A nanobody against a DUF1573 domain-containing protein, residue by residue

The target is a DUF1573 domain-containing protein from Flammeovirgaceae, and the binder is a nanobody; each chain is numbered sequentially from its first residue as shown.

Target sequence: MKIITKYILLFSLFLLTSLSHAQENEEDWQELSIQDGVEFVWMKTSSKISGNLNVVIKVKNTNPYKVFVAFEPTFICSEDKEENQPKEEIYLEADTEPSLHSFRVCTLENEPSVELKNLIIRKEN

Starting binder sequence: QVQLVESGGGSVQAGGSLRLSCAASGSISSFYLVGWFRQAPGKEREGVAALRTGSGSTYYANSVKGRFTVSLDNAKNTVYLQMNSLKPEDTALYYCAATKYITRNPLDFILYQYWGQGTQVTVSA

This is the structural model for those sequences.
Amino acid sequence: MKIITKYILLFSLFLLTSLSHAQENEEDWQELSIQDGVEFVWMKTSSKISGNLNVVIKVKNTNPYKVFVAFEPTFICSEDKEENQPKEEIYLEADTEPSLHSFRVCTLENEPSVELKNLIIRKEN
Amino acid sequence: QVQLVESGGGSVQAGGSLRLSCAASGSISSFYLVGWFRQAPGKEREGVAALRTGSGSTYYANSVKGRFTVSLDNAKNTVYLQMNSLKPEDTALYYCAATKYITRNPLDFILYQYWGQGTQVTVSA
Repeated sequence: MKIITKYILLFSLFLLTSLSHAQENEEDWQELSIQDGVEFVWMKTSSKISGNLNVVIKVKNTNPYKVFVAFEPTFICSEDKEENQPKEEIYLEADTEPSLHSFRVCTLENEPSVELKNLIIRKEN
Repeated sequence: QVQLVESGGGSVQAGGSLRLSCAASGSISSFYLVGWFRQAPGKEREGVAALRTGSGSTYYANSVKGRFTVSLDNAKNTVYLQMNSLKPEDTALYYCAATKYITRNPLDFILYQYWGQGTQVTVSA
């Protein structure tokens, strides 16, 4: 009886740890913009090995139709340095999974801010 | 509750071959991408190979092109990495990973949601 209880407790703890680990980064998204039924959120992480910041922009189409989305992400790092990135373009079907766009910007920066310049959202047939 | 379990790691001499397997608890076809990543001590995790589940398209790091092959067996719900002509610099902990997100950067580890525990590959000179 005690041995069975020990295994049940260990198994439950393992499951909780696994679930927590698998979902941790997806809950750290910050709102960036909502325009024409397209939602933009972002998150950052850093690498202790490289010292680089990793920034991810997630784009979700909530329209019942396909869209073309174009934007120019600009990152404001420490000391007010702007790091402009090439234009991102994507076609998103209705009811599709979001797209992710990753950038390595703001070396050693912990608190970058993000702007979306030249945002275009166009209904596609 | 998706779980990925790698197997097939081990020690081989340079020029040898290994085949890694990744068994998934959920349907692999429900992901947009599945792939293999590796991390050597003191280095950042890097993409090795990836496969789009819908189209079957494959992507490889330049360092492994022509030597490694990623494949998917839908019936066995398993992803494989065939590693030929192994070199000492291929020594690393190898991870299987999967994502439902749409991306244009299939070898960027930050874009992957689900990860296995890893299997060690050691290549001696």

Every structure and every verdict below is a prediction model's reading of the interface, not a laboratory measurement.

Q: If the I102→L, R104→Y mutant of the starting nanobody were made, would it lose grip on the target?

A: No, its predicted grip stays about the same, so the starting design remains the running best. Both residues sit in CDR3, the binder's long third variable loop. The backbone at 102 keeps its hydrogen bonds with the target's P98 and L100, while the side chain still packs against S99 but gives up T96. At 104, arginine only grazes the target's E88 and E89; tyrosine hydrogen-bonds to the backbone of E89 and packs against I90 and H101. The binder's I110 loses its contact with T45. Gains and losses may simply offset each other.

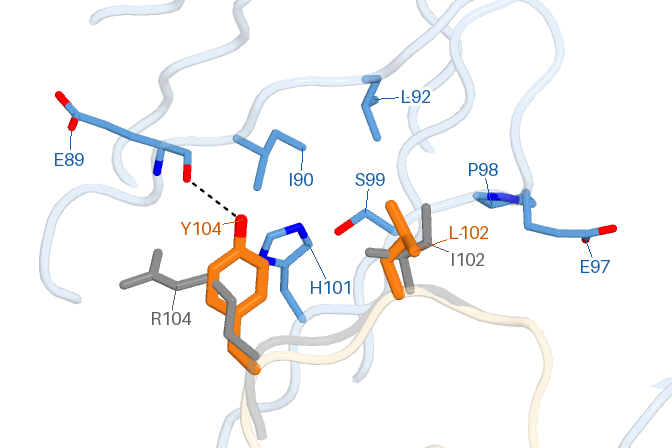
Close-up of I102→L and R104→Y, with the old side chains gray, the new ones orange and the target's residues, including E89, I90, S99 and H101, blue. Only one of the repeated predictions is pictured each time, with dashes for its possible hydrogen bonds; the description keeps to bonds found in a majority of the models.

Q: Could you give me your best estimate of whether F109→L strengthens, weakens or preserves binding to the target?

A: Weakens, and by a wide margin, by this estimate; the starting design stays the running best. F109, also in CDR3, makes only slight contact with the target's R104. With leucine there, the model finds no placement it trusts, so the new contacts cannot be read. So small a contact does not explain so large a loss. Perhaps the big, greasy ring matters more for supporting the loop than for touching the target.

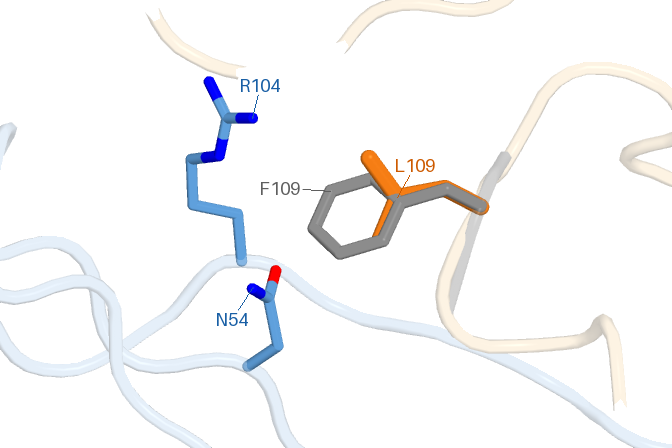
Close-up of F109→L, with the target's N54 and R104.

Q: Would you be able to tell me whether S57→N together with L111→V damages the interface between this binder and the target?

A: No, it likely benefits binding, and this mutant becomes the running best. Residue 57 lies in CDR2, the second variable loop, and has no lasting contact with the target as serine or as asparagine. In CDR3, L111 packs against the target's V56, L100 and S102, whereas the smaller V111 keeps only L100. The binder's I110 also loses T45. The contacts shrink while the prediction improves, so they don't explain the gain, and the pair leaves open which replacement deserves the credit.

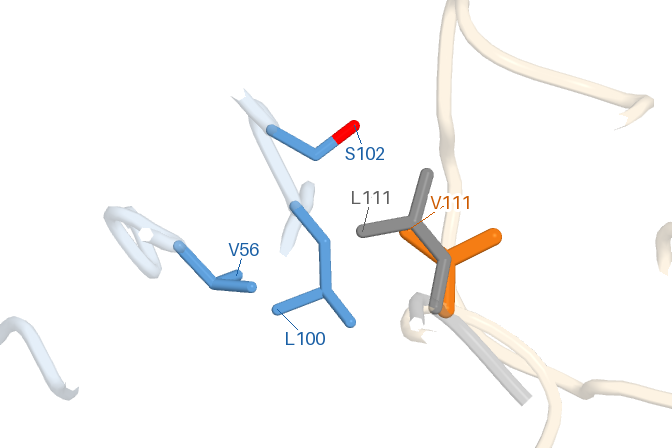
Close-up of L111→V, with the target's V56, L100 and S102.

Q: Would one anticipate the N105→K mutant to bind the target less well than the running best?

A: No; the model predicts better binding, and K105 is carried forward. In CDR3, the side chain of N105 hydrogen-bonds to the target's S102, both to its backbone and to its side chain. Lysine keeps only the bond to the backbone of S102. The contact list therefore doesn't account for the improvement. One possibility is charge: lysine is positive, and the target is rich in acidic residues, though no new contact with one appears.

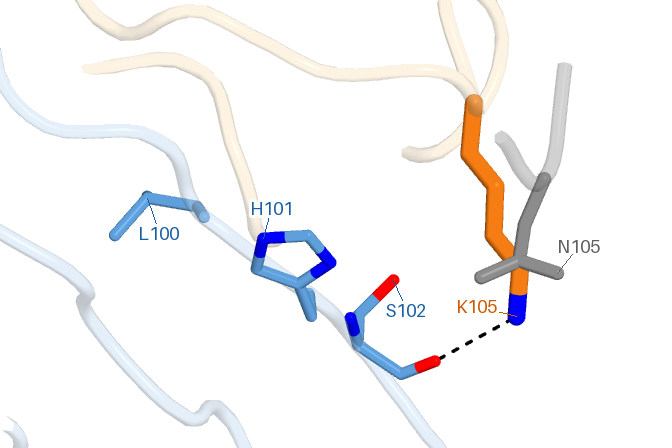
Close-up of N105→K, with the target's L100, H101 and S102.

Q: Is binding impaired by I102→N?

A: Yes, impaired, according to the prediction, and the running best keeps its isoleucine. The local contacts look much alike: the backbone at 102 still hydrogen-bonds with the target's P98 and L100, and the side chain still packs against S99. The binder's overall pose shifts, however, and I110 picks up a contact with the target's R104. Asparagine is polar where isoleucine is greasy, which probably makes it a poorer packing partner here.

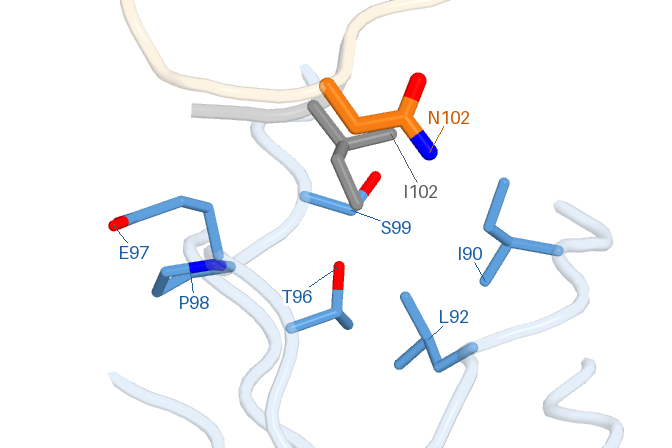
Close-up of I102→N, with target residues including I90, L92, T96, P98 and S99.

Q: If the F109→L mutant were made again, now on the running best with N57, K105 and V111, would it lose grip on the target?

A: Yes, its grip would loosen greatly, the model predicts, and F109 stays. In this background the phenylalanine brushes the target's N54 and R104. Leucine holds no lasting contact with the target, and the whole pose shifts. Leucine is greasy too, but it is smaller and lacks the ring, so the bulk of phenylalanine may be what this part of CDR3 needs.

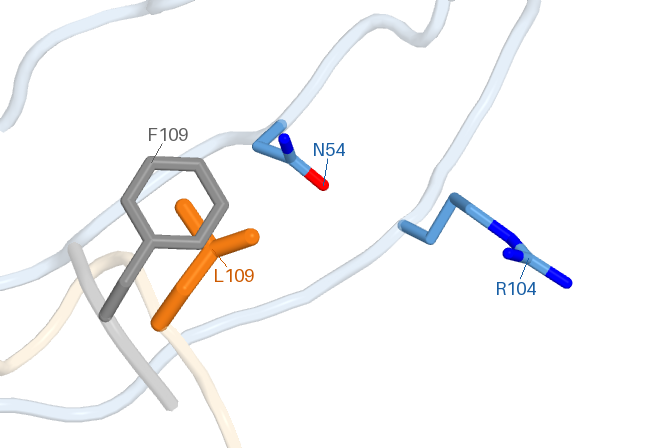
Close-up of F109→L in the later background, with the target's N54 and R104.

Q: Could you give me your best estimate of whether D108→G strengthens, weakens or preserves binding to the target?

A: Weakens, and severely, by this estimate; the running best is unchanged. D108 in CDR3 makes a hydrogen bond to the target's S102 and a salt bridge, a pairing of opposite charges, with the target's R104. Glycine has no side chain to do either, and the model no longer settles on a dependable pose. Losing the negative charge opposite R104 is the likeliest reason.

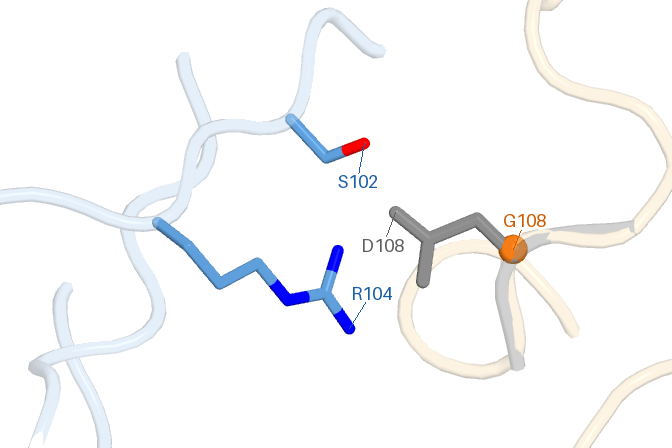
Close-up of D108→G, the variant laid onto the earlier design's pose, with the target's S102 and R104.

Q: Would you be able to tell me whether F109→H together with I110→F damages the interface between this binder and the target?

A: Yes, binding likely suffers badly, and neither replacement is kept. F109 lightly touches the target's N54 and R104; H109 holds on to neither. I110 packs against N54 and V56, while F110 packs against T45 and N54. As the pose shifts, the binder's E44, a framework residue outside the loops, forms a salt bridge with the target's R104, and I102 gains T96, but D108 loses its own salt bridge with R104. That lost pairing may contribute, though the two replacements can't be told apart.

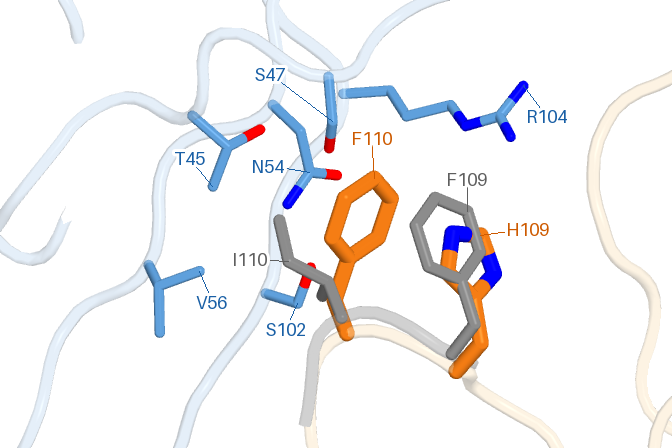
Close-up of F109→H and I110→F, with target residues including T45, N54, V56, S102 and R104.

Q: Would one anticipate the Y114→T mutant to bind the target less well than the running best?

A: No; better binding is predicted, and T114 joins the running best. Residue 114, near the end of CDR3, has no lasting contact with the target either as tyrosine or as threonine, so the gain doesn't come from a direct touch. The pose shifts, and the binder's I110 now also packs against the target's S102. That extra packing may be part of the benefit, made possible by the smaller side chain at 114.

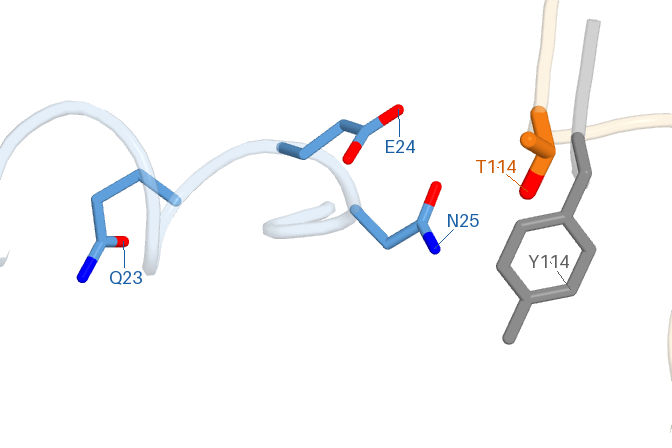
Close-up of Y114→T, with the target's Q23, E24 and N25.

Q: Is binding impaired by R104→T together with V111→L?

A: No, it's preserved at about the same level, by prediction, and the running best stands. The binder's R104 uses its side chain to hydrogen-bond to the backbone of the target's E89; T104 makes no lasting contact. V111 packs only against L100, while the larger L111 reaches V56, L100 and S102. The pose shifts as well. The bond from 104 may count for little, or the wider packing at 111 may make up for it; the pair alone can't say.

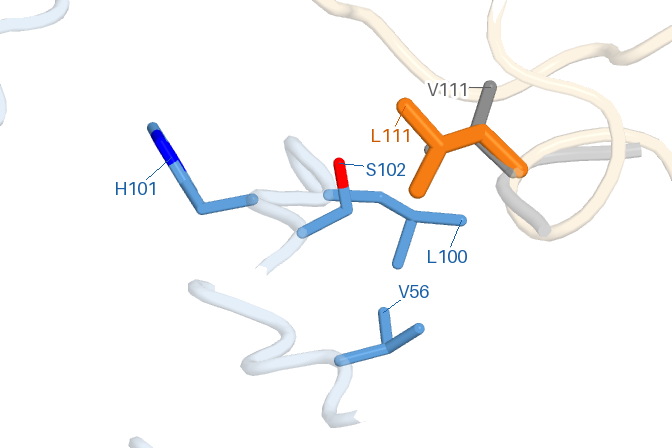
Close-up of V111→L, with the target's V56, L100, H101 and S102.

Q: If the Y101→F, I102→Y mutant were made, would it lose grip on the target?

A: Yes, its grip would loosen greatly, by prediction, and both original residues stay. In the running best, Y101 packs against the target's K58, P98 and L100, while I102 packs against S99 and its backbone hydrogen-bonds with P98 and L100. In the mutant the pose shifts and all of these contacts vanish. Tyrosine is much bulkier than isoleucine and may not fit at 102, but the pair doesn't show which replacement does the harm.

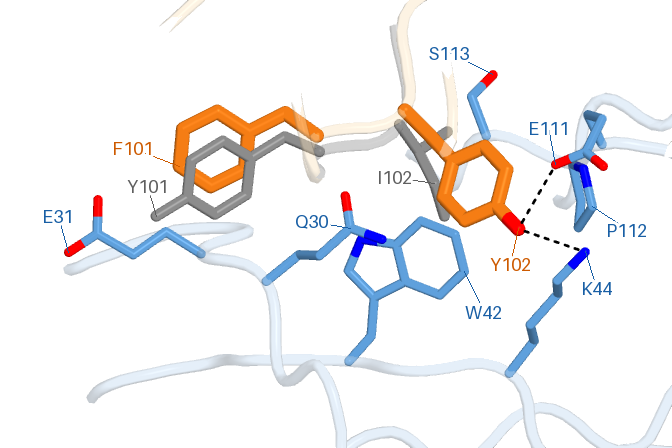
Close-up of Y101→F and I102→Y, the old binder laid onto the new pose, with target residues including W42, K44, E111 and P112.

Q: Could you give me your best estimate of whether R104→S together with T114→Y strengthens, weakens or preserves binding to the target?

A: Weakens, by this estimate, so the running best is kept. S104 loses the side-chain hydrogen bond that R104 makes to the backbone of the target's E89. Y114, the residue the starting design has there, touches the target no more than T114 does. The pose shifts, and the binder's I110 loses its packing against S102. The return of a bulky ring at 114 may be to blame, but the replacement at 104 can't be ruled out.

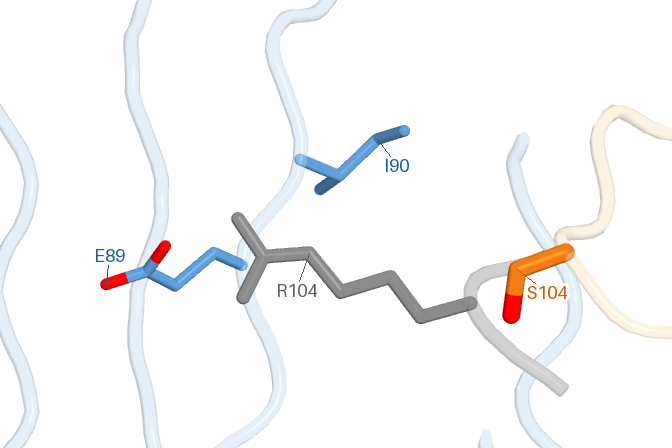
Close-up of R104→S, with the target's E89 and I90.

Q: Would you be able to tell me whether I110→T damages the interface between this binder and the target?

A: Yes, binding likely suffers severely, and I110 remains. This CDR3 isoleucine packs against the target's N54, V56 and S102. Threonine is similar in size but more polar, and with it the model reaches no pose it can stand behind. Greasy contact, especially with V56, is probably what is missing.

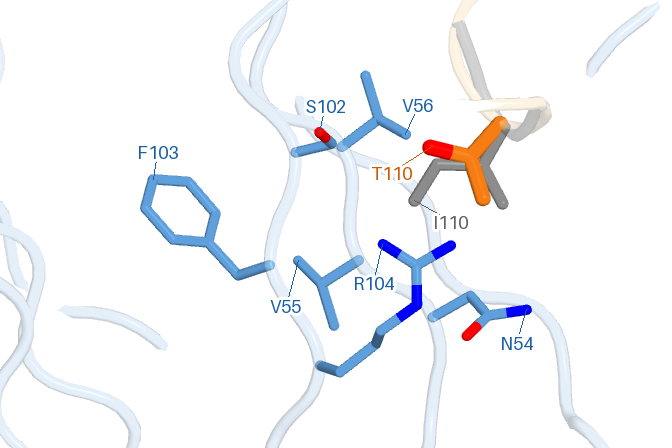
Close-up of I110→T, the variant laid onto the earlier design's pose, with target residues including N54, V56 and S102.

Q: Would one anticipate the D108→L mutant to bind the target less well than the running best?

A: Yes, the model predicts far weaker binding, and D108 stays. The aspartate hydrogen-bonds to the target's S102 and forms a salt bridge with its R104. Leucine fills space but carries no charge and can't make a side-chain hydrogen bond, and the model again offers no reliable pose. Bulk is evidently no stand-in for the negative charge, at least in the prediction.

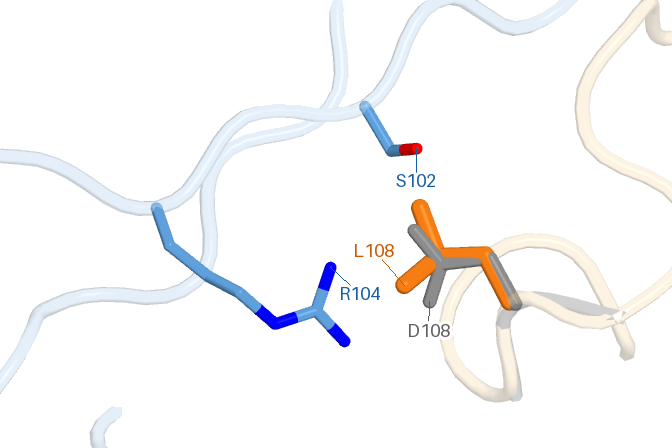
Close-up of D108→L, the variant laid onto the earlier design's pose, with the target's S102 and R104.

Q: Is binding impaired by R104→T on its own?

A: No, it's preserved at about the same level, the model predicts, though the running best keeps its arginine. The side chain of R104 hydrogen-bonds to the backbone of the target's E89, whereas T104 only skims E88, E89 and I90. Next to it, the binder's T103 gains a hydrogen bond to the backbone of L100. That new bond may balance the lost one, and position 104 looks tolerant of a small, uncharged side chain.

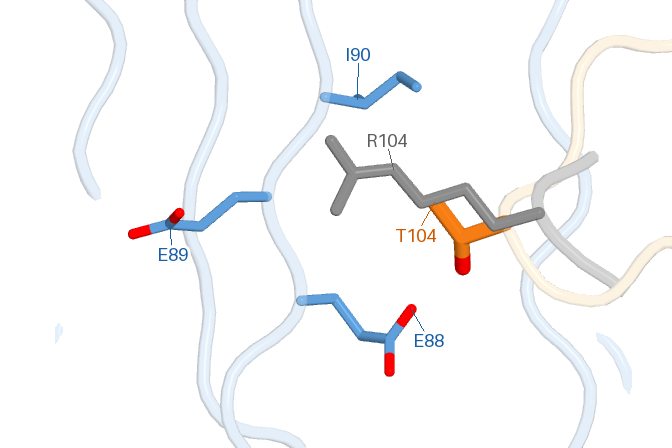
Close-up of R104→T, with the target's E88, E89 and I90.

Q: If the Y101→P mutant were made, would it lose grip on the target?

A: Yes, its grip would loosen greatly, by prediction, and Y101 stays. The tyrosine packs against the target's K58, P98 and L100. Proline is smaller and has no aromatic ring to cover that surface, and the model can't place the mutant with any assurance. Loss of the broad ring is a likely cause, although proline also stiffens the backbone.

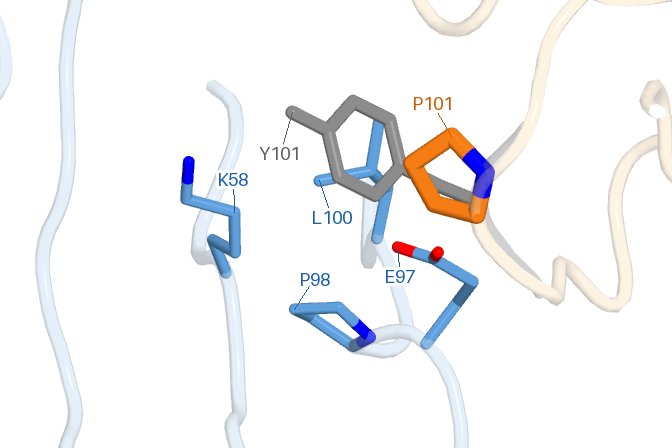
Close-up of Y101→P, the variant laid onto the earlier design's pose, with the target's K58, E97, P98 and L100.

Q: Could you give me your best estimate of whether T103→F together with Q113→Y strengthens, weakens or preserves binding to the target?

A: Weakens, and heavily, by this estimate; the running best holds. T103 and Q113, both in CDR3, each touch the target's L100 only lightly. With two aromatic residues in their place, the model gives no trustworthy pose, so no contacts can be compared. Two large rings may crowd this part of the loop, but which one matters more is unknown.

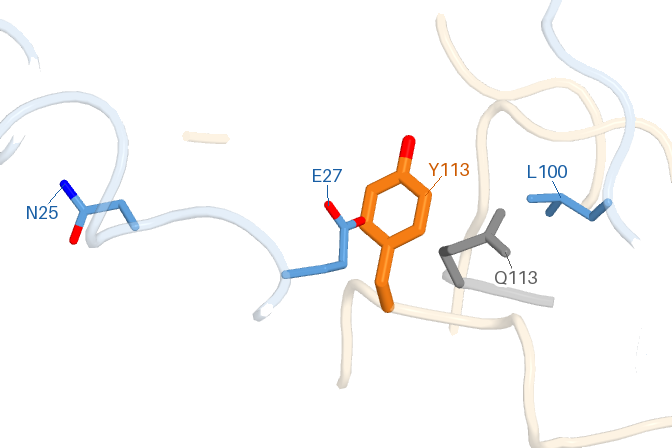
Close-up of Q113→Y, with the target's N25, E27 and L100.

The overall best is the mutant carrying S57→N, N105→K, L111→V and Y114→T, which is predicted to bind far better than the starting design.

Final binder sequence: QVQLVESGGGSVQAGGSLRLSCAASGSISSFYLVGWFRQAPGKEREGVAALRTGSGNTYYANSVKGRFTVSLDNAKNTVYLQMNSLKPEDTALYYCAATKYITRKPLDFIVYQTWGQGTQVTVSA

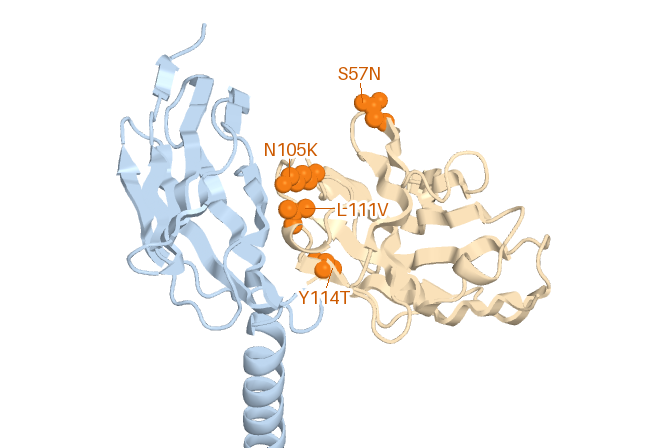
The whole final complex, with the target pale blue, the binder pale orange and the side chains that differ from the start shown as orange spheres.

Q: What does this target seem to want from a binder?

A: The predictions favor a CDR3 that lies along the target's 96–104 stretch and reaches across to N54, V56 and K58. Position 108 calls for a negative charge to meet the target's R104 and S102; glycine and leucine both fare far worse. Position 101 favors tyrosine's broad ring against K58, P98 and L100, and proline is best avoided. Position 102 suits a medium-sized greasy residue: asparagine alone weakens the prediction, leucine holds level alongside R104→Y, and tyrosine fails alongside Y101→F.

Position 110 wants isoleucine against N54, V56 and S102, not threonine. Position 109 wants phenylalanine despite its slight contact, since leucine fails in two backgrounds. Lysine is favored over asparagine at 105, and threonine over tyrosine at 114. Position 104 is forgiving, with threonine doing as well as arginine. Valine at 111 arrives with a gain, but shares it with S57→N. Large rings at 103 and 113 together are best avoided. The binder's K100, which packs against E97, and E44, which hydrogen-bonds to S47 and packs against I49, also belong to the final predicted interface, but no replacement tests them.